# Reading an antibody interface with ribosomal protein uL24

The starting design is an antibody Fv modelled against large ribosomal subunit protein uL24 from Sorangium cellulosum.

Target sequence: MKRLRVGDLVQVISGKEEGKQGRITKILADEDRVVVEGLNTVTRHQRPTPRNQEGGKITKEAPIHASKVMPVDPATGKPTRVKVRVGEDGKKTRVGKSGSAIGVG

Starting design: VH: EVQLVQSGAEVKKPGASVKVSCKASGYTFTSYLMHWVRQAPGQGLEWIGGIIIFFGTTKYRRKFQGRVTMTADTSTSTVYMELSSLRSEDTAVYYCTRSKVGGYIARFDYWGQGTLVTVSS VL: DVQVTQSPSSLSASVGDRVTITCRSSQSLRYLSGHYELSWYLHKPGKAPQLLIYGASNRASGVPDRFSGSGSGTDFTLTISSLQPEDFATYYCLQDYGESYTFGQGTKVEIK

Co-folded model of the target and the binder:
């Protein structure tokens, strides 16, 4: 069961973006990286092309290594380690330290 | 500049309800929790509860459970605290204060000016 | 329930004195990466409380360096190295118990 999913609110727990939060918009599983909305932004100058005559500055979010983020527990507002709870029907749920489900958000 | 501006003083009779507002400005509203803290005359500070704006989830101190409701309106960046079934011991100055989601949560760095609620028979 | 005890309840001191206030919790409040969820506040009548120390030992922006915090586990201390006239106030610690927060009962620092 994957620790992180698209839509999770995460906090960066190390590095220059430490302490910032955002929602995961993309997971790059092969690189163990995630893209977080509004974080780790870079600015590039895109040259004009036949399809885009304007060109200009482009800002995008660069991937962040998954080990540098933790999901935020909706019950406490704190970053949390993720545990797996197995229900009576055998269904697995990601839960935080509070016991509340992760994945809203 | 971060500001938390609260509604004005209220005088209520026992058994009534009061709704205090706290309008936030100067920061990203949804990145924070809003807490309510009160001080009755001659007493210390008492945490009442809080709301995690991003999730809309609330937590209340047990003694207020069932009498307090906190809500947020993200379109106006305003938090409301409603306290019902008022008693004379609810006479206090009520403060709103923020803390950041995910960070040092016991870090209440900005406070509203306070709202005096007087409950008298 | 986690209990929070602040000592002393009040004290009298003169300008220039060193003042020490303690805050004790019945449970350790350590959070991620060794951070303690404990903070200290100054409160004067008619004014909003003011954050002094967060994470047990970090001074908030604009707080003079005569204020310092220390401690770990369950025992925490606020120290004012040389008391100034503007420091006569009531001081509170705040501790986090997961989903709720508890203030100490306060320490009133009065002029001698």

Numbering is sequential along each chain, and binder residues are marked VH or VL. Every structure here is predicted, and every binding outcome is computed from those structures rather than measured.

In CDR-H2, VH I52 rests on target T76, VH F54 and F55 cover target L9, and VH T57 hydrogen-bonds to the backbone of target P74. CDR-H3 uses its backbone to hydrogen-bond with target Q11, Q21 and G77, while VL Y31 and D96 meet target K78. Each round is compared with the baseline, the best design so far.

## CDR-L3 and the heavy-chain contacts

Does VL E99→F strengthen the binder's hold on the target? No, predicted binding gets much weaker. This CDR-L3 glutamate has no steady target contact, yet with phenylalanine the binder cannot be placed reliably. The contacts do not explain the loss.

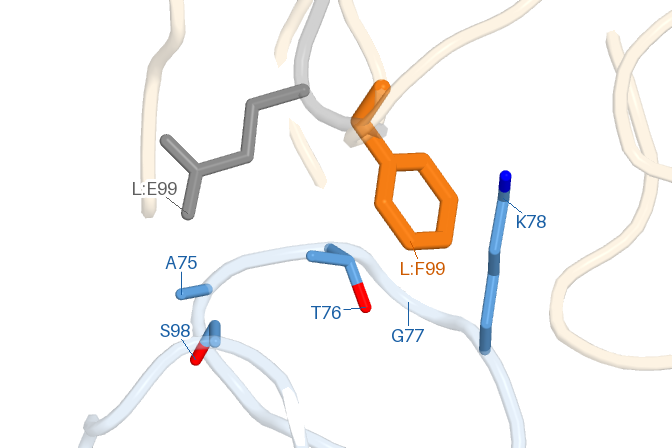
VL E99→F overlaid on the baseline pose near target T76, K78 and S98, with the old side chain gray, the new one orange and target residues blue. The close-ups each come from a single predicted structure, whose polar contacts are dashed; some don't hold up in repeat predictions, and the text doesn't count them.

Does VH F55→W / VL G98→D reduce affinity? Yes, it sharply reduces predicted affinity and leaves the pose uncertain. VH F55 lies against target L9, V72, P74 and V104, a nonpolar patch where tryptophan may be too bulky. VL G98 has no lasting contact, but replacing a flexible glycine with a charged residue could also matter.

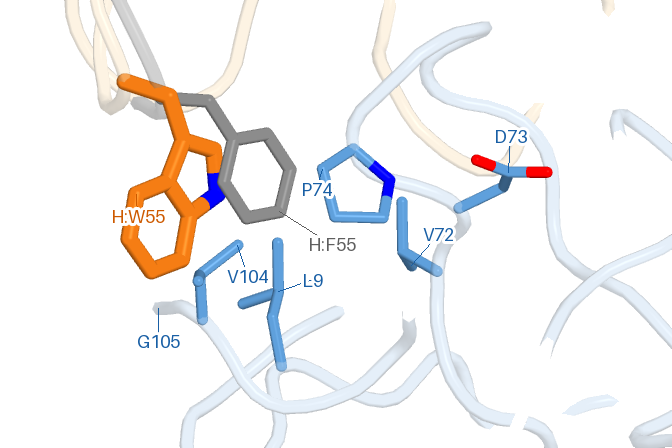
VH F55→W overlaid on the baseline pose near target L9, V72, P74 and V104.

If the binder carried VH I52→E / VH K100→Y, would binding get stronger? No, it is predicted to weaken greatly, with no dependable pose. VH I52 sits against target T76, while VH K100 only grazes target Q21. Burying a carboxylate in place of isoleucine may be costly, though this round cannot separate the substitutions.

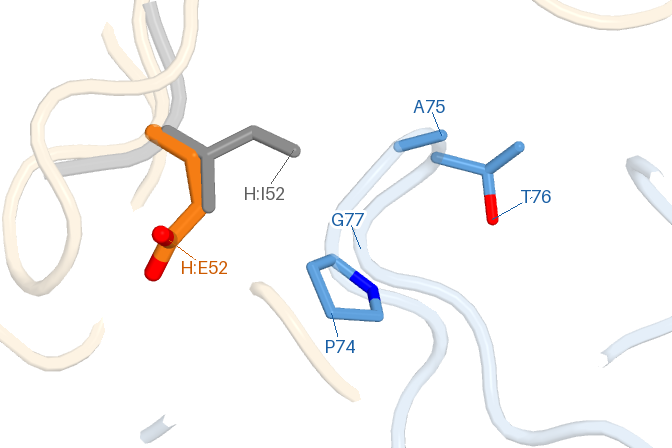
VH I52→E overlaid on the baseline pose beside target P74 through G77.

Does the VH V101→F variant show enhanced affinity over the baseline? No, computed affinity is greatly diminished. The valine's backbone hydrogen-bonds to target Q21, whereas the variant has no trustworthy placement. A rigid ring may not fit while that bond is maintained.

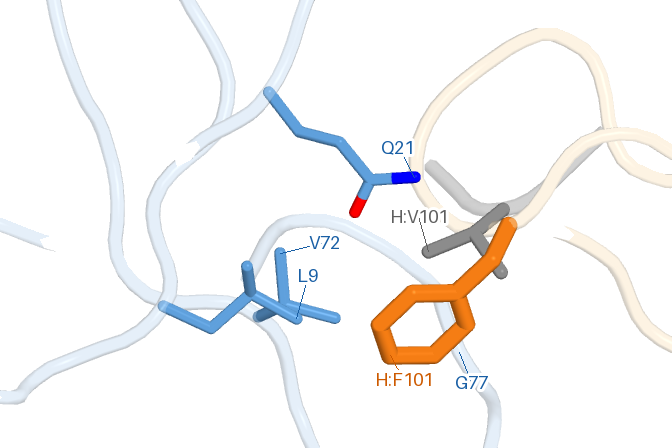
VH V101→F with target L9, Q21, V72 and G77.

Can the VL L32→G / VL E99→W variant out-bind the baseline? No, it falls far short in the prediction and finds no clear pose. VL L32 only brushes target P79 and VL E99 has no steady partner, so direct contacts explain little. Either substitution might disturb a light-chain loop.

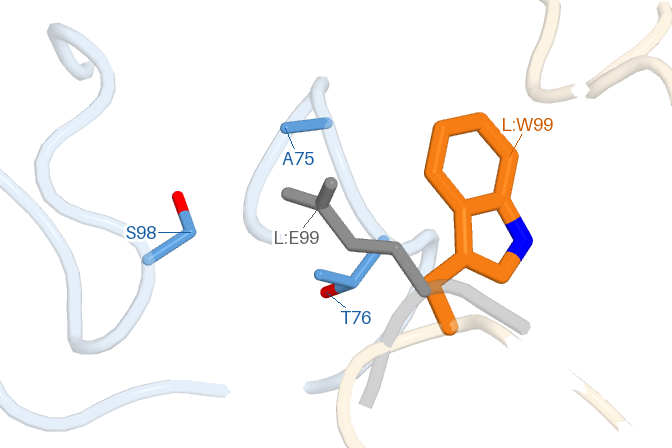
VL E99→W overlaid on the baseline pose near target A75, T76 and S98.

Does VH I52→S / VL D96→Y tighten the binder's hold? No, modelled binding gets weaker, and the placement is doubtful. Serine offers less surface than isoleucine to target T76, and tyrosine cannot reproduce the aspartate's salt bridge with target K78. Either loss could be responsible.

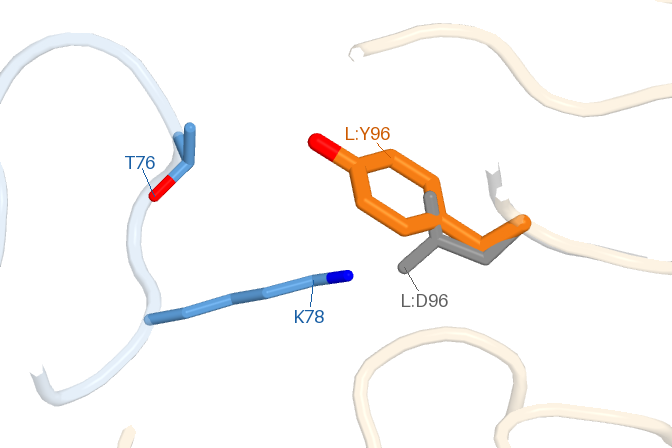
VL D96→Y overlaid on the baseline pose beside target T76 and K78.

Does VH I52→W reduce affinity? Yes, predicted affinity drops steeply. Isoleucine's contact with target T76 gives way to an unresolved pose, suggesting that there is too little room for an indole ring against this target loop.

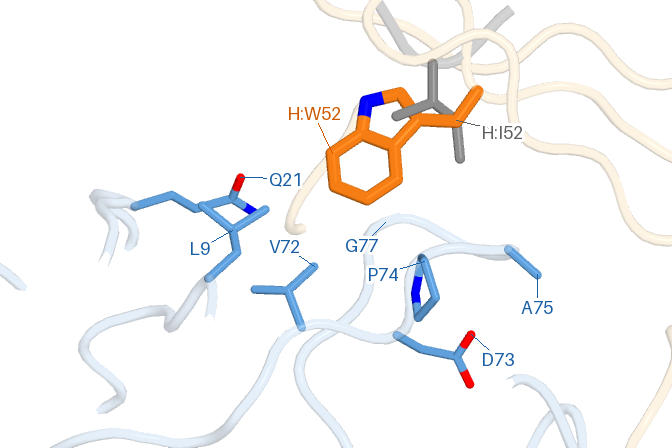
VH I52→W with target L9, V72, P74, A75 and G77.

If the binder carried VL E99→R, would binding get stronger? No, it is expected to weaken greatly, again without a reliable pose. Every replacement tried here removes a negative charge, which might complement the lysine-rich target from a distance. No steady contact confirms that inference.

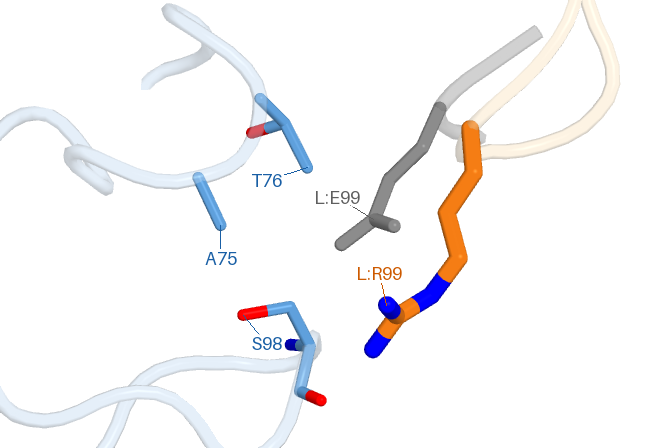
VL E99→R overlaid on the baseline pose near target A75, T76 and S98.

## The CDR-H3 loop

Does VH V101→H / VH I105→F enhance affinity over the baseline? No, computed affinity is much diminished, and no convincing pose emerges. In the baseline, VH V101 bonds to target Q21 through its backbone and VH I105 leans on target G77 and K78. Either new ring could crowd this close approach.

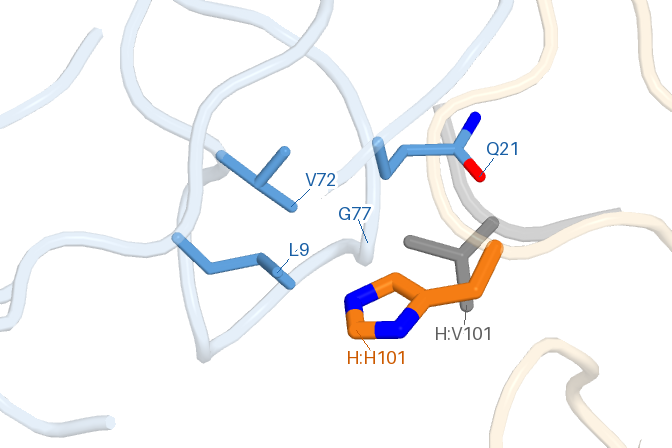
VH V101→H overlaid on the baseline pose among target L9, Q21, V72 and G77.

Can the VH G102→I variant out-bind the baseline? No, it is predicted to fall far short, with its placement unsettled. The glycine's backbone hydrogen-bonds to target Q11 and to the backbone of target G77. Having no side chain probably lets it come close enough for both.

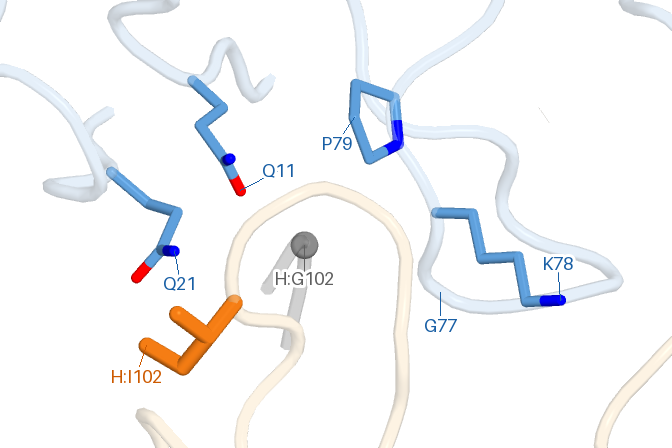
VH G102→I overlaid on the baseline pose near target Q11, Q21 and G77.

Does VH V101→L strengthen the binder's hold? Yes, it strengthens predicted binding, and this variant replaces the starting design as the baseline. Leucine keeps the backbone hydrogen bond to target Q21 and adds packing against target L9, V72 and G77. It seems to reach a nonpolar surface that valine misses, without the rigid bulk of a ring. Elsewhere, VL E37 gains a salt bridge with target K78, while VH I105 loses contact with target G77.

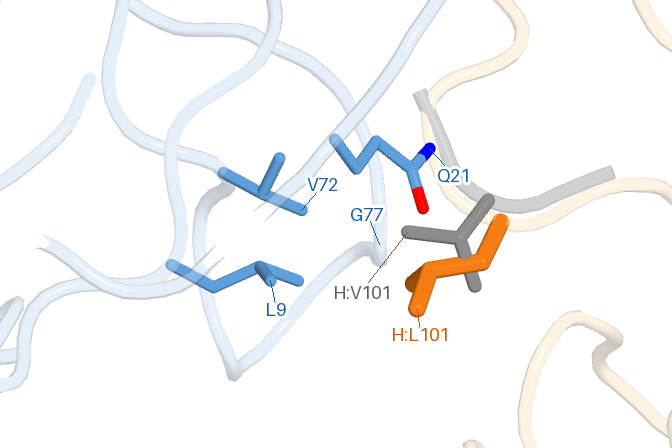
VH V101→L with target L9, Q21, V72 and G77.

## CDR-L1, CDR-H2 and their neighbours

Does VH Y104→F / VL Y31→K reduce affinity? Yes, modelled affinity falls sharply, and the pose becomes unreliable. VH Y104 rests on target P79, while VL Y31 lies along target K78 and K97 and hydrogen-bonds to the backbone of target P79. A lysine beside those lysines may be repelled, but losing the VH hydroxyl could also contribute.

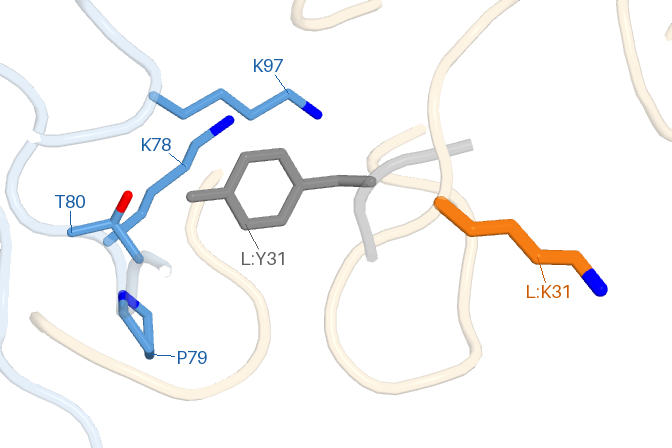
VL Y31→K overlaid on the baseline pose near target K78, P79 and K97.

If the binder carried VH F54→I / VL D96→E, would binding get stronger? No, it is predicted to weaken greatly, with no well-defined pose. Isoleucine lacks the flat face that VH F54 presents to target L9 and R23. Glutamate keeps the charge of VL D96, but its extra length may misalign the salt bridge with target K78. Neither effect is isolated.

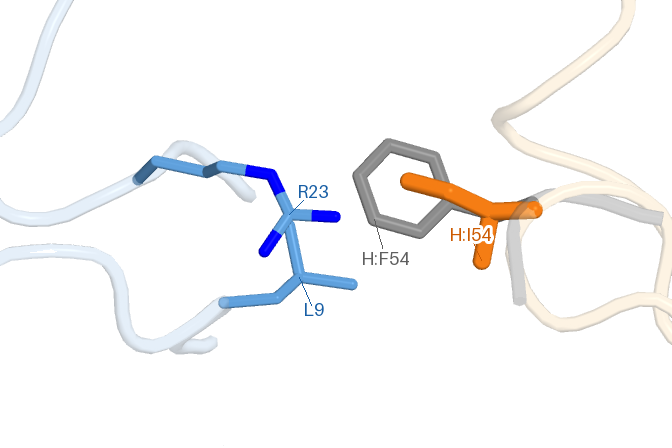
VH F54→I with target L9 and R23.

Does the VH F55→V variant show enhanced affinity? No, computed affinity is far lower. The baseline ring touches target L9 and P74, whereas the valine variant cannot be positioned with confidence. Valine is also nonpolar, so size and shape probably matter here.

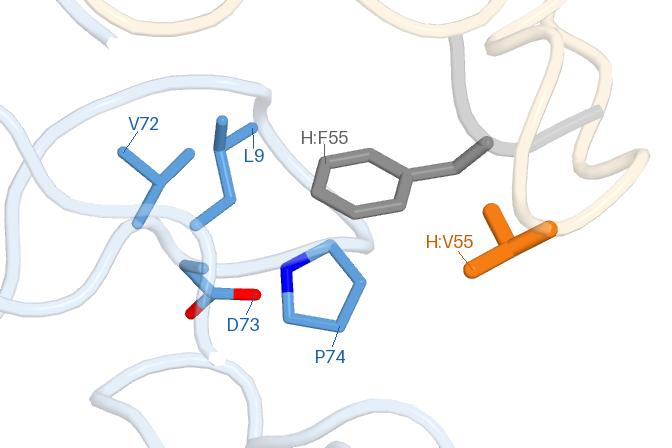
VH F55→V with target L9, V72 and P74.

Can the VH I52→V variant out-bind the baseline? No, it roughly ties in the prediction and is not carried forward. Isoleucine touches target A75 and T76, while valine meets target G77. VL E99 gains contact with target S98 and VH L101 loses contact with target L9, so the changes may cancel.

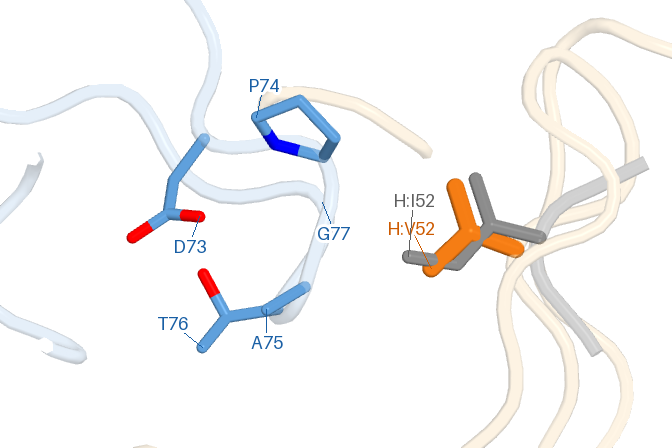
VH I52→V beside target D73 through G77.

Does VH L101→Q / VL L32→I strengthen the binder's hold? No, predicted binding gets much weaker, leaving the pose in doubt. Glutamine puts a polar amide where leucine meets target L9, V72 and G77. Isoleucine changes the branching of the VL side chain that touches target M70. Either could spoil the fit.

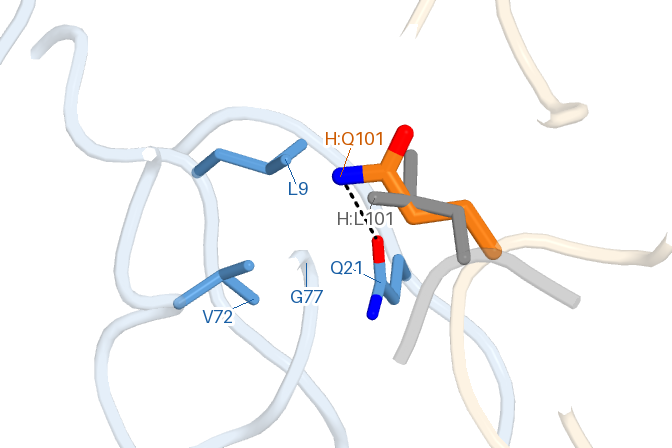
VH L101→Q with target L9, Q21, V72 and G77.

Does VH I52→V / VH I105→Y reduce affinity? No, it raises predicted affinity, and both substitutions enter the baseline. VH V52 again trades target A75 and T76 for G77. VH Y105 just brushes target K78, where isoleucine had no steady contact.

Since the valine alone tied, tyrosine appears to make the difference, at least alongside it. Its slight contact suggests an indirect effect on how the loops sit. VH L33 now meets target G77, and VL D96 and Y97 gain backbone hydrogen bonds to target K78 and K97, respectively, although VH L101 loses target V72.

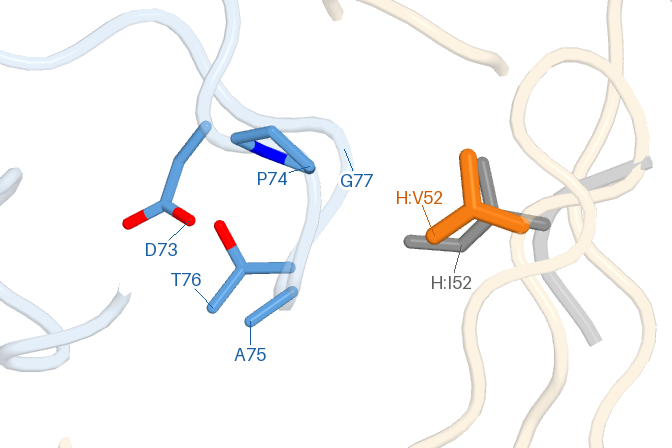
VH I52→V, from the paired substitution, beside target D73 through G77.

If the binder carried VL L32→G, would binding get stronger? No, it is predicted to weaken greatly, so the baseline stays. Leucine rests against target M70 and R81, while glycine scarcely reaches R81. Neighbouring VL Y31 also loses its packing on target K78 and its hydrogen bond to target P79, suggesting that leucine helps position CDR-L1. A new salt bridge from VL E37 to target K97 does not compensate.

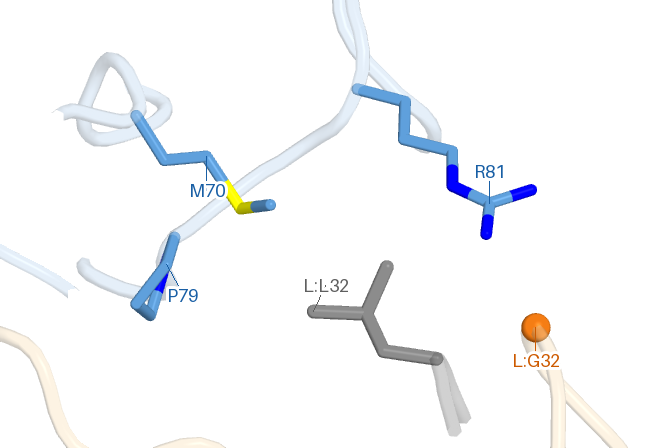
VL L32→G with target M70, P79 and R81.

## The interface as a whole

The best design overall carries VH I52→V / VH V101→L / VH I105→Y. Its predicted binding is far better than the starting design's, and its interface is modelled with moderate confidence.

Final design: VH: EVQLVQSGAEVKKPGASVKVSCKASGYTFTSYLMHWVRQAPGQGLEWIGGIVIFFGTTKYRRKFQGRVTMTADTSTSTVYMELSSLRSEDTAVYYCTRSKLGGYYARFDYWGQGTLVTVSS VL: DVQVTQSPSSLSASVGDRVTITCRSSQSLRYLSGHYELSWYLHKPGKAPQLLIYGASNRASGVPDRFSGSGSGTDFTLTISSLQPEDFATYYCLQDYGESYTFGQGTKVEIK

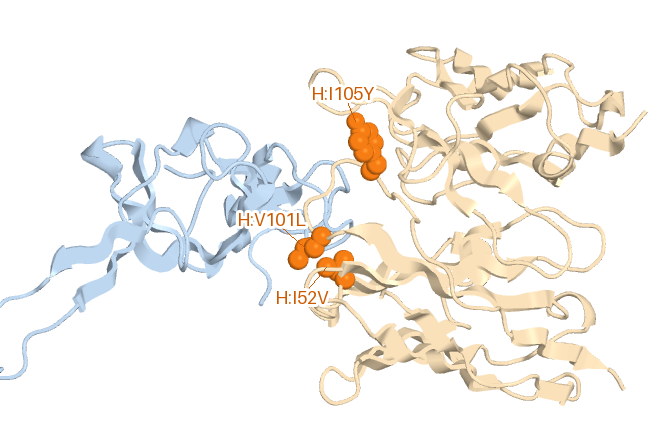
The final complex, with the target pale blue, the binder pale orange and side chains that differ from the start as orange spheres.

Around target L9, the predictions favor closely fitted nonpolar side chains: phenylalanines at VH 54 and 55, and leucine at VH 101. Against the target loop around G77, they favor glycine at VH 102 for backbone hydrogen bonding and a compact aliphatic residue at VH 52, best as valine paired with tyrosine at VH 105.

Around target K78 and K97, the favored design offers the acidic side chains of VL D96 and E37 and the tyrosines VL Y31 and Y97, with VL L32 against target M70 and R81 nearby. The predictions argue against bulky rings at VH 52 or 101, a large side chain at VH 102, and trimming VH F55 or VL L32. They also favor keeping VL E99, although its contacts do not show why.